Scientist: The target is the DUF6894 domain-containing protein from Sphingomonas.
Target sequence: MPRFYFDLYNGLGLTKDEEGQAAPDEGAARDLAIESIRSLLGDEVQGGELDLRGRVEIKRDTGEVVMQVRFDEAVSVRLPEESRHH
Starting nanobody, our first template, numbered straight along the chain: QVQLVQSGGGLVQAGGSLRLSCAASVRGLRIKIMGWYRQAPGKQRELVADISRGGSTNYADSGKGRFTISRDNAKNTVYLQMNRLKPEDTAVYYCHAFQSFVKPKHAWGQGTQVTVSS

Co-folded model of the target and the binder:
Amino acid sequence: MPRFYFDLYNGLGLTKDEEGQAAPDEGAARDLAIESIRSLLGDEVQGGELDLRGRVEIKRDTGEVVMQVRFDEAVSVRLPEESRHH
Amino acid sequence: QVQLVQSGGGLVQAGGSLRLSCAASVRGLRIKIMGWYRQAPGKQRELVADISRGGSTNYADSGKGRFTISRDNAKNTVYLQMNRLKPEDTAVYYCHAFQSFVKPKHAWGQGTQVTVSS
Repeated sequence: MPRFYFDLYNGLGLTKDEEGQAAPDEGAARDLAIESIRSLLGDEVQGGELDLRGRVEIKRDTGEVVMQVRFDEAVSVRLPEESRHH
Repeated sequence: QVQLVQSGGGLVQAGGSLRLSCAASVRGLRIKIMGWYRQAPGKQRELVADISRGGSTNYADSGKGRFTISRDNAKNTVYLQMNRLKPEDTAVYYCHAFQSFVKPKHAWGQGTQVTVSS
């Protein structure tokens, strides 16, 4: 199976994935990134914060970026009427 | 890479108290679980207590009711308050951190000796 690398960009900076993870294809790698982002955001919410300003870059062992997944692509957020948040 | 630096420990009389501290140096990825393990001579390393980022605690029976774990997320620091210490609590205490993004990763502190004299 191909190996993919999942670099995390968020408010804390860049976390490089030095080890990588085998996945059958790019679709599987994307699903893994989504699951990992949801888990990360869940942990942040447990600490009382939700910050969607981040992304994961999925790379091959060559360093080629095959795609990215933004945090706001991994979850659906529904807020009260907009006038309450301006 | 997470580095864990422990402080506290030492020699104390039975019935006394100690507070262990462990500060993590992290960048980019928050620590999911922090905790404490201990190892007495000739024994396997065992869980003492752990605490999630949200504050959920888990205690081993040996210290339940006497030990309190707490965590300061802003400082990436975990504390273990050990009260009513017994000679049986004598061990090397290790800080532990767990992160998971894609894969689980574990980090360990250097260890600190706790000696409880009768």
The structures and binding effects we discuss are all computed predictions; none has been measured.

Scientist: Tell me whether the G28M, K103S variant gains or loses affinity for the target. In the template, Gly28 in CDR1 makes a backbone hydrogen bond to target Asn10. Lys103 in CDR3 pairs with target Glu19, hydrogen-bonds to the backbone of target Gly20, and lies against target Gln21, with the like charge of target Arg3 nearby.

Colleague: It loses affinity, by prediction, so the template stays. The model gives neither Met28 nor Ser103 a dependable position. Methionine brings bulk where there was none, and serine gives up a charge; either could be the cause, and this pair can't separate them.

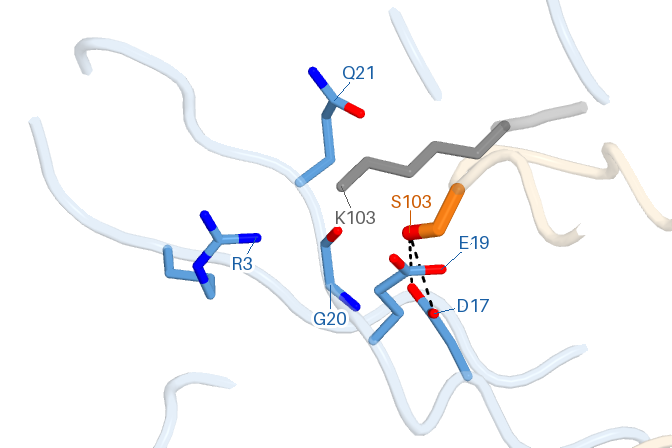
K103S beside target residues Arg3, Asp17, Glu19, Gly20 and Gln21; the old side chain is gray, the new one orange and the target's residues blue. Each close-up shows one of several predicted models, with close polar atoms joined by dashes; the text follows the consensus of the predictions, so the two can differ.

Scientist: Could you check for me whether L29S with K103L gives the target a stronger partner than the template? Leu29, in CDR1, packs on target Leu8, and Lys103 has the contacts we just went through.

Colleague: No, a weaker one is predicted, and the template is unchanged. Neither new side chain is placed reliably. Small, polar serine is probably a poor match for greasy Leu8, but with position 103 altered too, the blame can't be assigned.

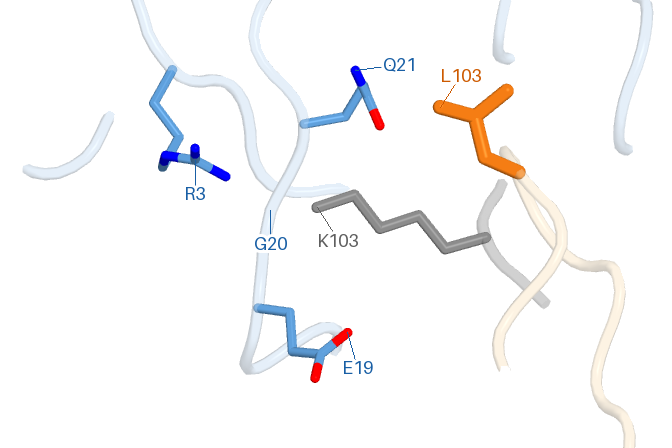
K103L beside target residues Arg3, Glu19, Gly20 and Gln21.

Scientist: Is F101V deleterious to binding of the target? Phe101 sits in CDR3 and packs on target Leu8 and Val56, both in strands, and on Ser36 and Ile37 in a helix.

Colleague: Yes, deleterious, according to the prediction, and here a single swap carries the result. The template stays. Val101 has no trustworthy placement, so its contacts can't be listed. The likely reason is size: valine is greasy too, but it is smaller than phenylalanine and has no aromatic ring to cover that surface.

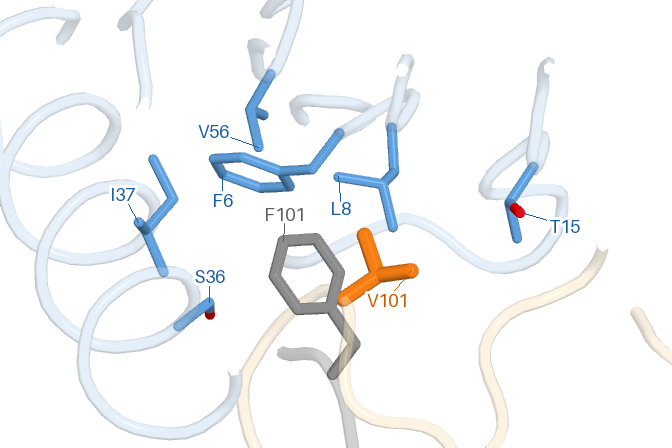
F101V beside target residues Phe6, Leu8, Thr15, Ser36, Ile37 and Val56.

Scientist: I'd like to know whether G28Y plus L29M improves the affinity of this binder for the target. That changes two CDR1 neighbors: Gly28, with its backbone hydrogen bond to Asn10, and Leu29, which packs on Leu8.

Colleague: No, predicted affinity drops, and the template is kept. The model is unsure where both new side chains go. Methionine is still greasy, so the large tyrosine in place of glycine is the easier suspect, though the pair doesn't prove it.

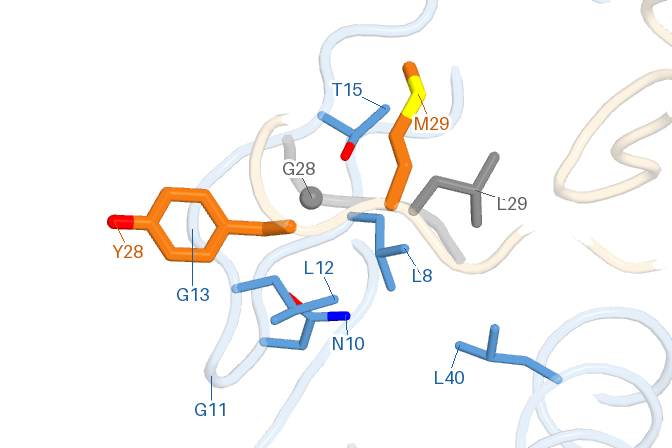
G28Y and L29M, laid onto the earlier design's pose, beside target residues Leu8, Asn10, Gly11, Leu12, Gly13, Thr15 and Leu40.

Scientist: Now K103S by itself. Does the variant gain or lose affinity for the target? It removes the lysine that pairs with Glu19 and reaches the backbone of Gly20.

Colleague: Neither; predicted affinity is unchanged, and the template isn't replaced. Ser103 makes only slight contact with target Asp17, Glu19, Gly20 and Gln21. Elsewhere, Leu29 gains a backbone hydrogen bond to target Thr15, while Lys32 no longer packs on target Asp43. Perhaps losing the pairing with Glu19 is offset by relief from Arg3's like charge. The result also makes G28M the likelier culprit in the first variant.

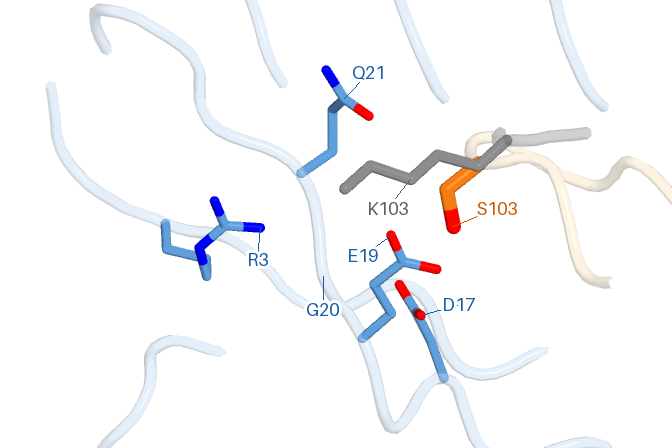
K103S as a single swap, beside target residues Arg3, Asp17, Glu19, Gly20 and Gln21.

Scientist: Do F101W and V102T together make a stronger partner for the target than the template? Phe101 covers Leu8, Ser36, Ile37 and Val56. Val102, next to it in CDR3, packs on target Phe6, Gln21 and Leu32 and makes a backbone hydrogen bond to Ser36.

Colleague: No, the prediction is a weaker one, and the template holds. Neither Trp101 nor Thr102 settles into a clear position. Tryptophan keeps the aromatic character but is larger, and threonine puts a polar group where valine was purely greasy. Either may hurt; the pair can't say which.

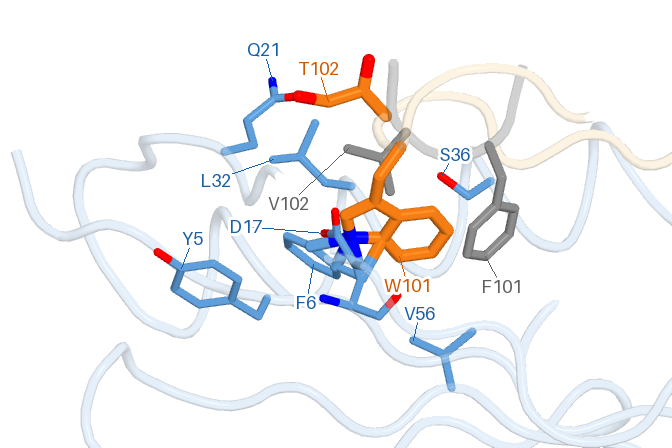
F101W and V102T beside target residues Tyr5, Phe6, Asp17, Gln21, Leu32, Ser36 and Val56.

Scientist: Is K32Y deleterious to binding? Lys32, in CDR1, packs on Asp43 in a target helix and forms a salt bridge with it.

Colleague: Yes, it is predicted to be deleterious, and the template stays. Tyr32 can't be placed with any assurance. The simplest inference is charge: tyrosine is normally neutral, so it can't replace lysine's salt bridge with the acidic Asp43.

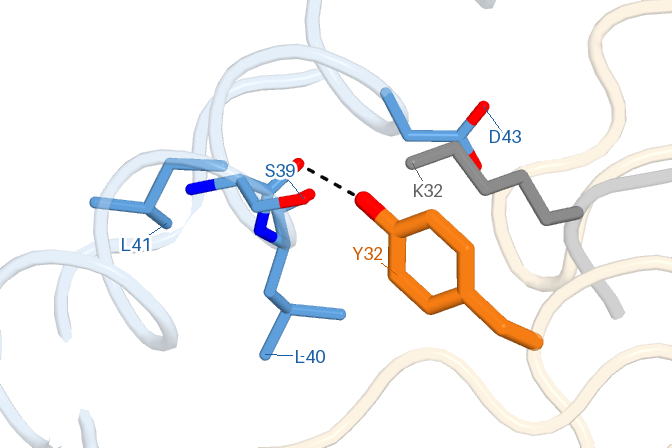
K32Y beside target residues Ser39, Leu40, Leu41 and Asp43.

Scientist: Does V102A improve the affinity of this binder for the target? Val102 is the one packed on Phe6, Gln21 and Leu32.

Colleague: No, affinity is expected to drop, so the template is unchanged. Ala102 has no firm modelled position. Alanine is greasy but smaller than valine, so it probably fills less of the space beside Phe6 and Leu32. As a lone swap, this ties the loss to position 102.

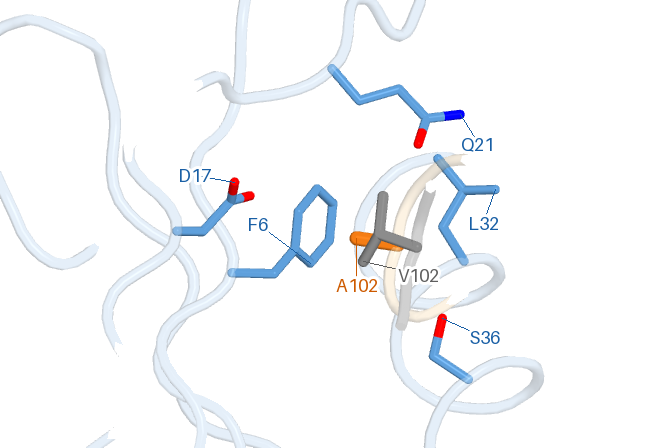
V102A beside target residues Phe6, Asp17, Gln21, Leu32 and Ser36.

Scientist: Next, R27W with G28Y: does that variant gain or lose affinity? Arg27 in CDR1 only grazes target Leu12 and Thr15, and Gly28 holds its backbone hydrogen bond to Asn10.

Colleague: It loses affinity in the prediction, and the template carries on. Both new aromatic side chains are poorly defined in the model. Two bulky rings side by side may be too much for this stretch, but the swaps come together, so neither can be singled out.

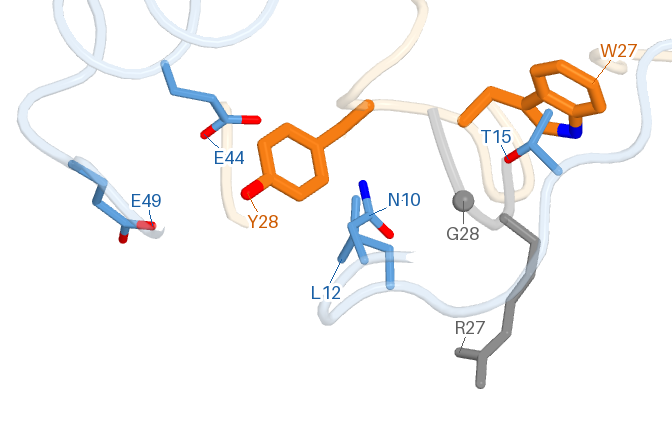
R27W and G28Y, laid onto the earlier design's pose, beside target residues Asn10, Leu12, Thr15, Glu44 and Glu49.

Scientist: Would K32L plus R53Y be a stronger partner than the template? Lys32 has its salt bridge to Asp43, and Arg53, in CDR2, makes light contact with Asp43 and Glu44.

Colleague: No, a weaker one, as modelled; the template stays. Neither Leu32 nor Tyr53 has a reliable pose. Both swaps remove a positive charge facing acidic residues, which is a plausible reason. The shares of the two are unknown, although K32Y alone was also predicted to weaken binding.

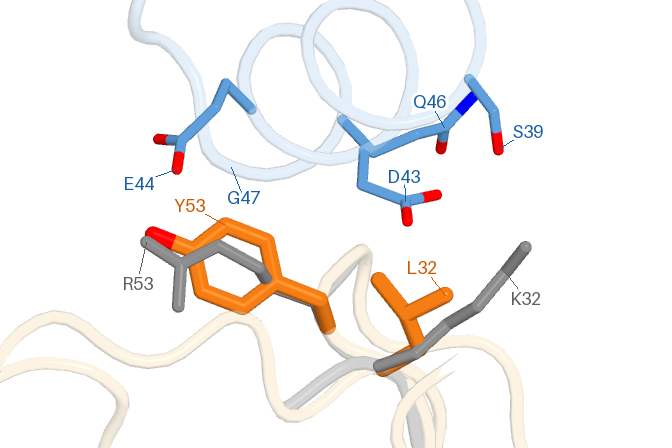
K32L and R53Y, laid onto the earlier design's pose, beside target residues Ser39, Asp43, Glu44, Gln46 and Gly47.

Scientist: Is the combination of G28V and V102S deleterious? It alters the glycine that bonds to Asn10 and the valine that packs on Phe6, Gln21 and Leu32.

Colleague: Yes, deleterious by prediction, with no change to the template. The model can't fix either new side chain in place. Serine is small and polar, a likely mismatch for Phe6 and Leu32, and this agrees with V102A. Whether G28V adds to the damage isn't isolated.

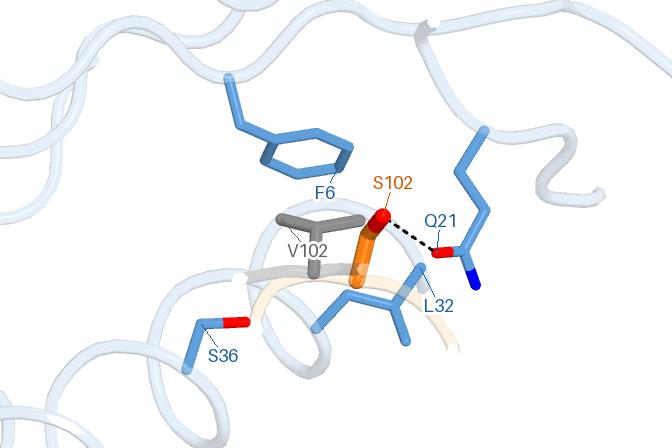
V102S beside target residues Phe6, Gln21, Leu32 and Ser36.

Scientist: Does L29I with I31P improve affinity for the target? Leu29 packs on Leu8; Ile31, also in CDR1, has no steady contact with the target.

Colleague: Yes, affinity is predicted to improve, and this variant becomes the template. Ile29 still packs on Leu8 and now reaches Thr15 as well. Pro31, like the isoleucine before it, has no steady contact. The added contact at 29 may help, and proline may stiffen the loop, but the two effects aren't separated.

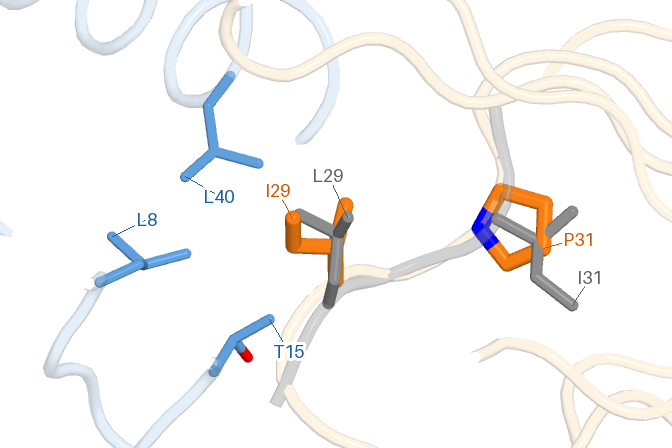
L29I and I31P beside target residues Leu8, Thr15 and Leu40.

Scientist: On that new template, does G28L plus F101T gain or lose affinity? Gly28 keeps its bond to Asn10, and Phe101 now packs on Leu8, Ser36, Leu40 and Val56.

Colleague: It loses affinity, and the predicted drop is large. The template stays. Leu28 and Thr101 both lack a dependable position. Threonine is smaller than phenylalanine, more polar and not aromatic, so lost greasy cover is a fair inference. G28L may contribute too.

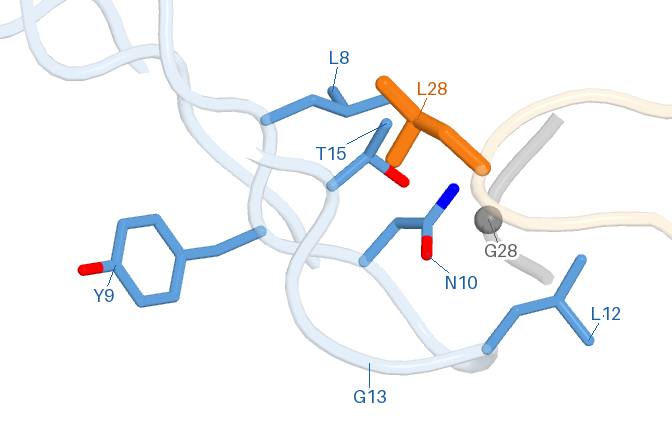
G28L, laid onto the earlier design's pose, beside target residues Leu8, Tyr9, Asn10, Leu12, Gly13 and Thr15.

Scientist: And G28L, I29S and K103N together: a stronger partner than the template? Ile29 packs on Leu8 and Thr15. Lys103 pairs with Glu19, bonds to the backbone of Gly20 and packs on Gln21, still close to Arg3.

Colleague: No, a far weaker one is predicted, and the template is retained. None of the three new side chains is placed with confidence. Serine at 29 again sets a small polar group against Leu8, which probably hurts, but three simultaneous swaps leave the cause open.

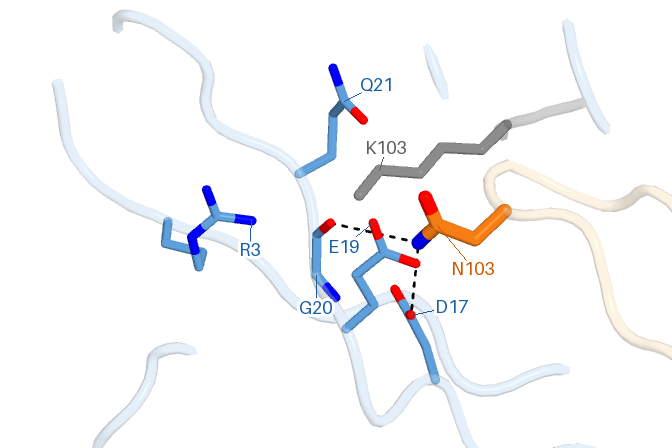
K103N beside target residues Arg3, Asp17, Glu19, Gly20 and Gln21.

Scientist: Is K103R deleterious? It keeps the positive charge at the position that pairs with Glu19.

Colleague: No, it is predicted to be advantageous, and it becomes the template. Arg103 forms a salt bridge with Asp17, packs on Glu19 and still hydrogen-bonds to the backbone of Gly20. Arg3 no longer shows up as a close like charge. Arginine's larger charged group probably suits this acidic patch better than lysine's.

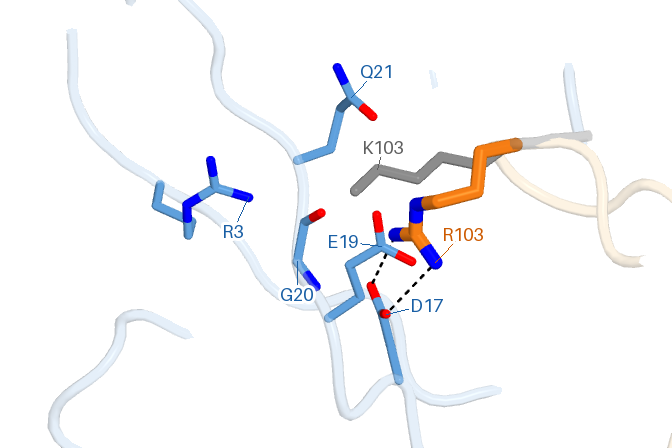
K103R beside target residues Arg3, Asp17, Glu19, Gly20 and Gln21.

Scientist: Do R53Q, S100E and K105R together improve the affinity? Arg53 packs on Asp43 and Gly47, Ser100 in CDR3 has no steady contact, and Lys105, also in CDR3, merely skims Glu19.

Colleague: Yes, predicted affinity improves, and the triple variant is the new template. Gln53 keeps Asp43 but not Gly47, and Glu100 still has no steady contact. Arg105 forms a salt bridge with Glu19. Arg27 gains a backbone hydrogen bond to Thr15, while Lys32 keeps its salt bridge to Asp43 but no longer packs on it. The new charge pair at 105 is the most visible candidate, though no swap is tested alone.

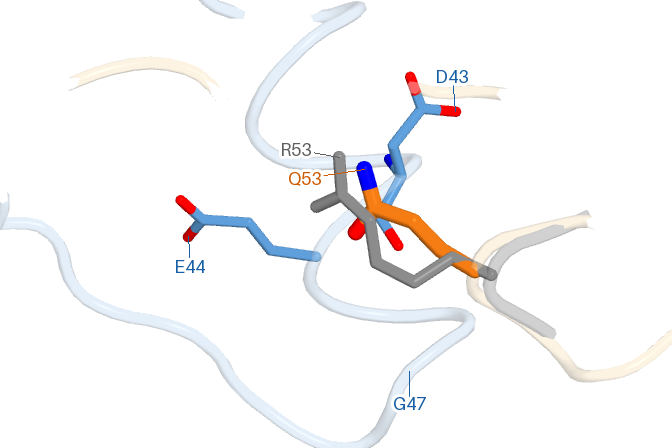
R53Q beside target residues Asp43, Glu44 and Gly47.

Scientist: What about I29L, Q53R and R103K: does affinity go up or down? Ile29 packs on Leu8 and Thr15, Gln53 on Asp43, and Arg103 pairs with Asp17.

Colleague: Down, with a large predicted loss, so the template stays. Leu29 keeps both contacts and adds a backbone hydrogen bond to Thr15. Arg53 shifts to Glu44. Lys103 pairs with Glu19 and bonds to the backbone of Gly20, but is again near Arg3, and Arg105 loses its salt bridge with Glu19. The weaker charge pairing may matter, yet these contacts don't fully explain so large a fall.

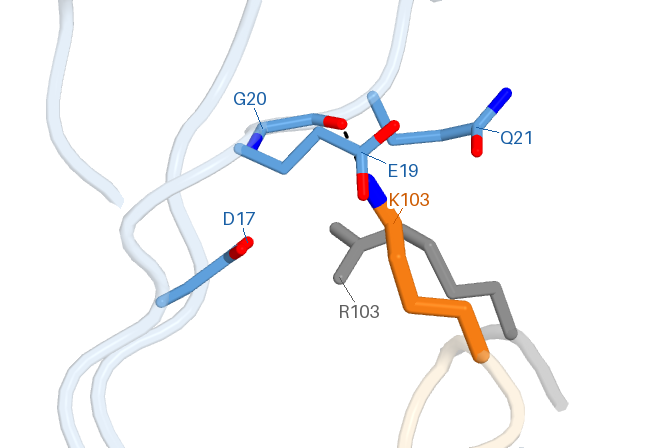
R103K beside target residues Asp17, Glu19, Gly20 and Gln21.

Scientist: Does G28P with F101L make a stronger partner than the template? Gly28 bonds to Asn10, and Phe101 packs on Leu8, Ser36, Ile37, Leu40 and Val56.

Colleague: No, a much weaker one is predicted, and the template is kept. Pro28 retains the backbone hydrogen bond to Asn10 and also packs on target Leu12 and Gly13. Leu101 keeps only Leu8. Lys32 packs on Asp43 again, but Arg27's bond to Thr15 and Arg105's salt bridge with Glu19 disappear. The smaller, non-aromatic side chain at 101 is the likeliest reason, though G28P isn't cleared.

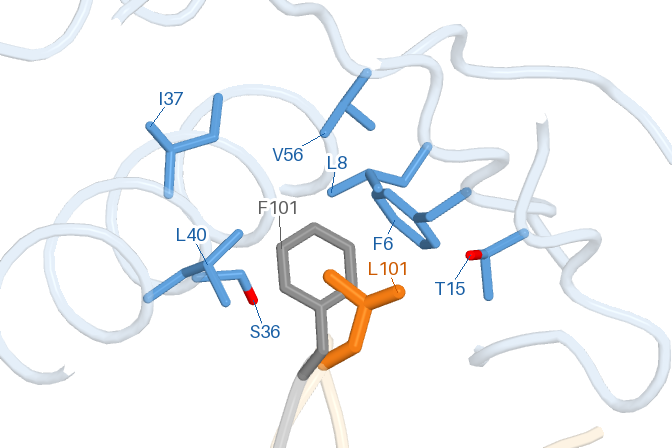
F101L beside target residues Phe6, Leu8, Thr15, Ser36, Ile37, Leu40 and Val56.

Scientist: So which design ends up best, and what does it carry?

Colleague: The template from the R53Q, S100E, K105R variant. Relative to the starting nanobody it has L29I, I31P, R53Q, S100E, K103R and K105R. It is predicted to bind far better than the start, with moderate confidence in the modelled interface.
Final sequence: QVQLVQSGGGLVQAGGSLRLSCAASVRGIRPKIMGWYRQAPGKQRELVADISQGGSTNYADSGKGRFTISRDNAKNTVYLQMNRLKPEDTAVYYCHAFQEFVRPRHAWGQGTQVTVSS

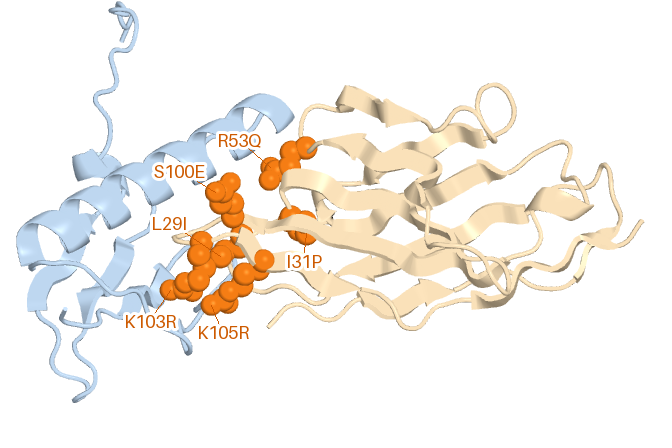
The whole final complex, with the target pale blue, the binder pale orange and the side chains that differ from the start shown as orange spheres.

Scientist: What does this target want from a binder, then?

Colleague: The predictions favor a greasy center with positive charge around it. At 101, keep phenylalanine: valine alone is predicted to weaken binding, and tryptophan, threonine and leucine all sit in losing combinations. At 102, keep valine against Phe6 and Leu32; alanine alone falls short, and serine and threonine fare no better in company.

Scientist: And the charged positions?

Colleague: At 32, lysine suits Asp43, and neutral replacements are disfavored. At 103, arginine is favored over lysine beside Asp17 and Glu19, while serine merely equals lysine. Arginine at 105 looks useful for pairing with Glu19, but that rests on a combined variant, as does glutamine at 53.

Scientist: That leaves the rest of CDR1.

Colleague: At 29, a greasy side chain fits Leu8. Isoleucine appears in the best design, and both variants with serine lose. At 28, keep glycine: every replacement tried sits in a losing variant, though never alone, so the caution is strong but not proven. Proline at 31 and glutamate at 100 come along with gains, but without steady contacts to explain them. Above all, the predictions advise against shrinking or adding polarity to the greasy center, and against giving up the positive charge that faces Asp43.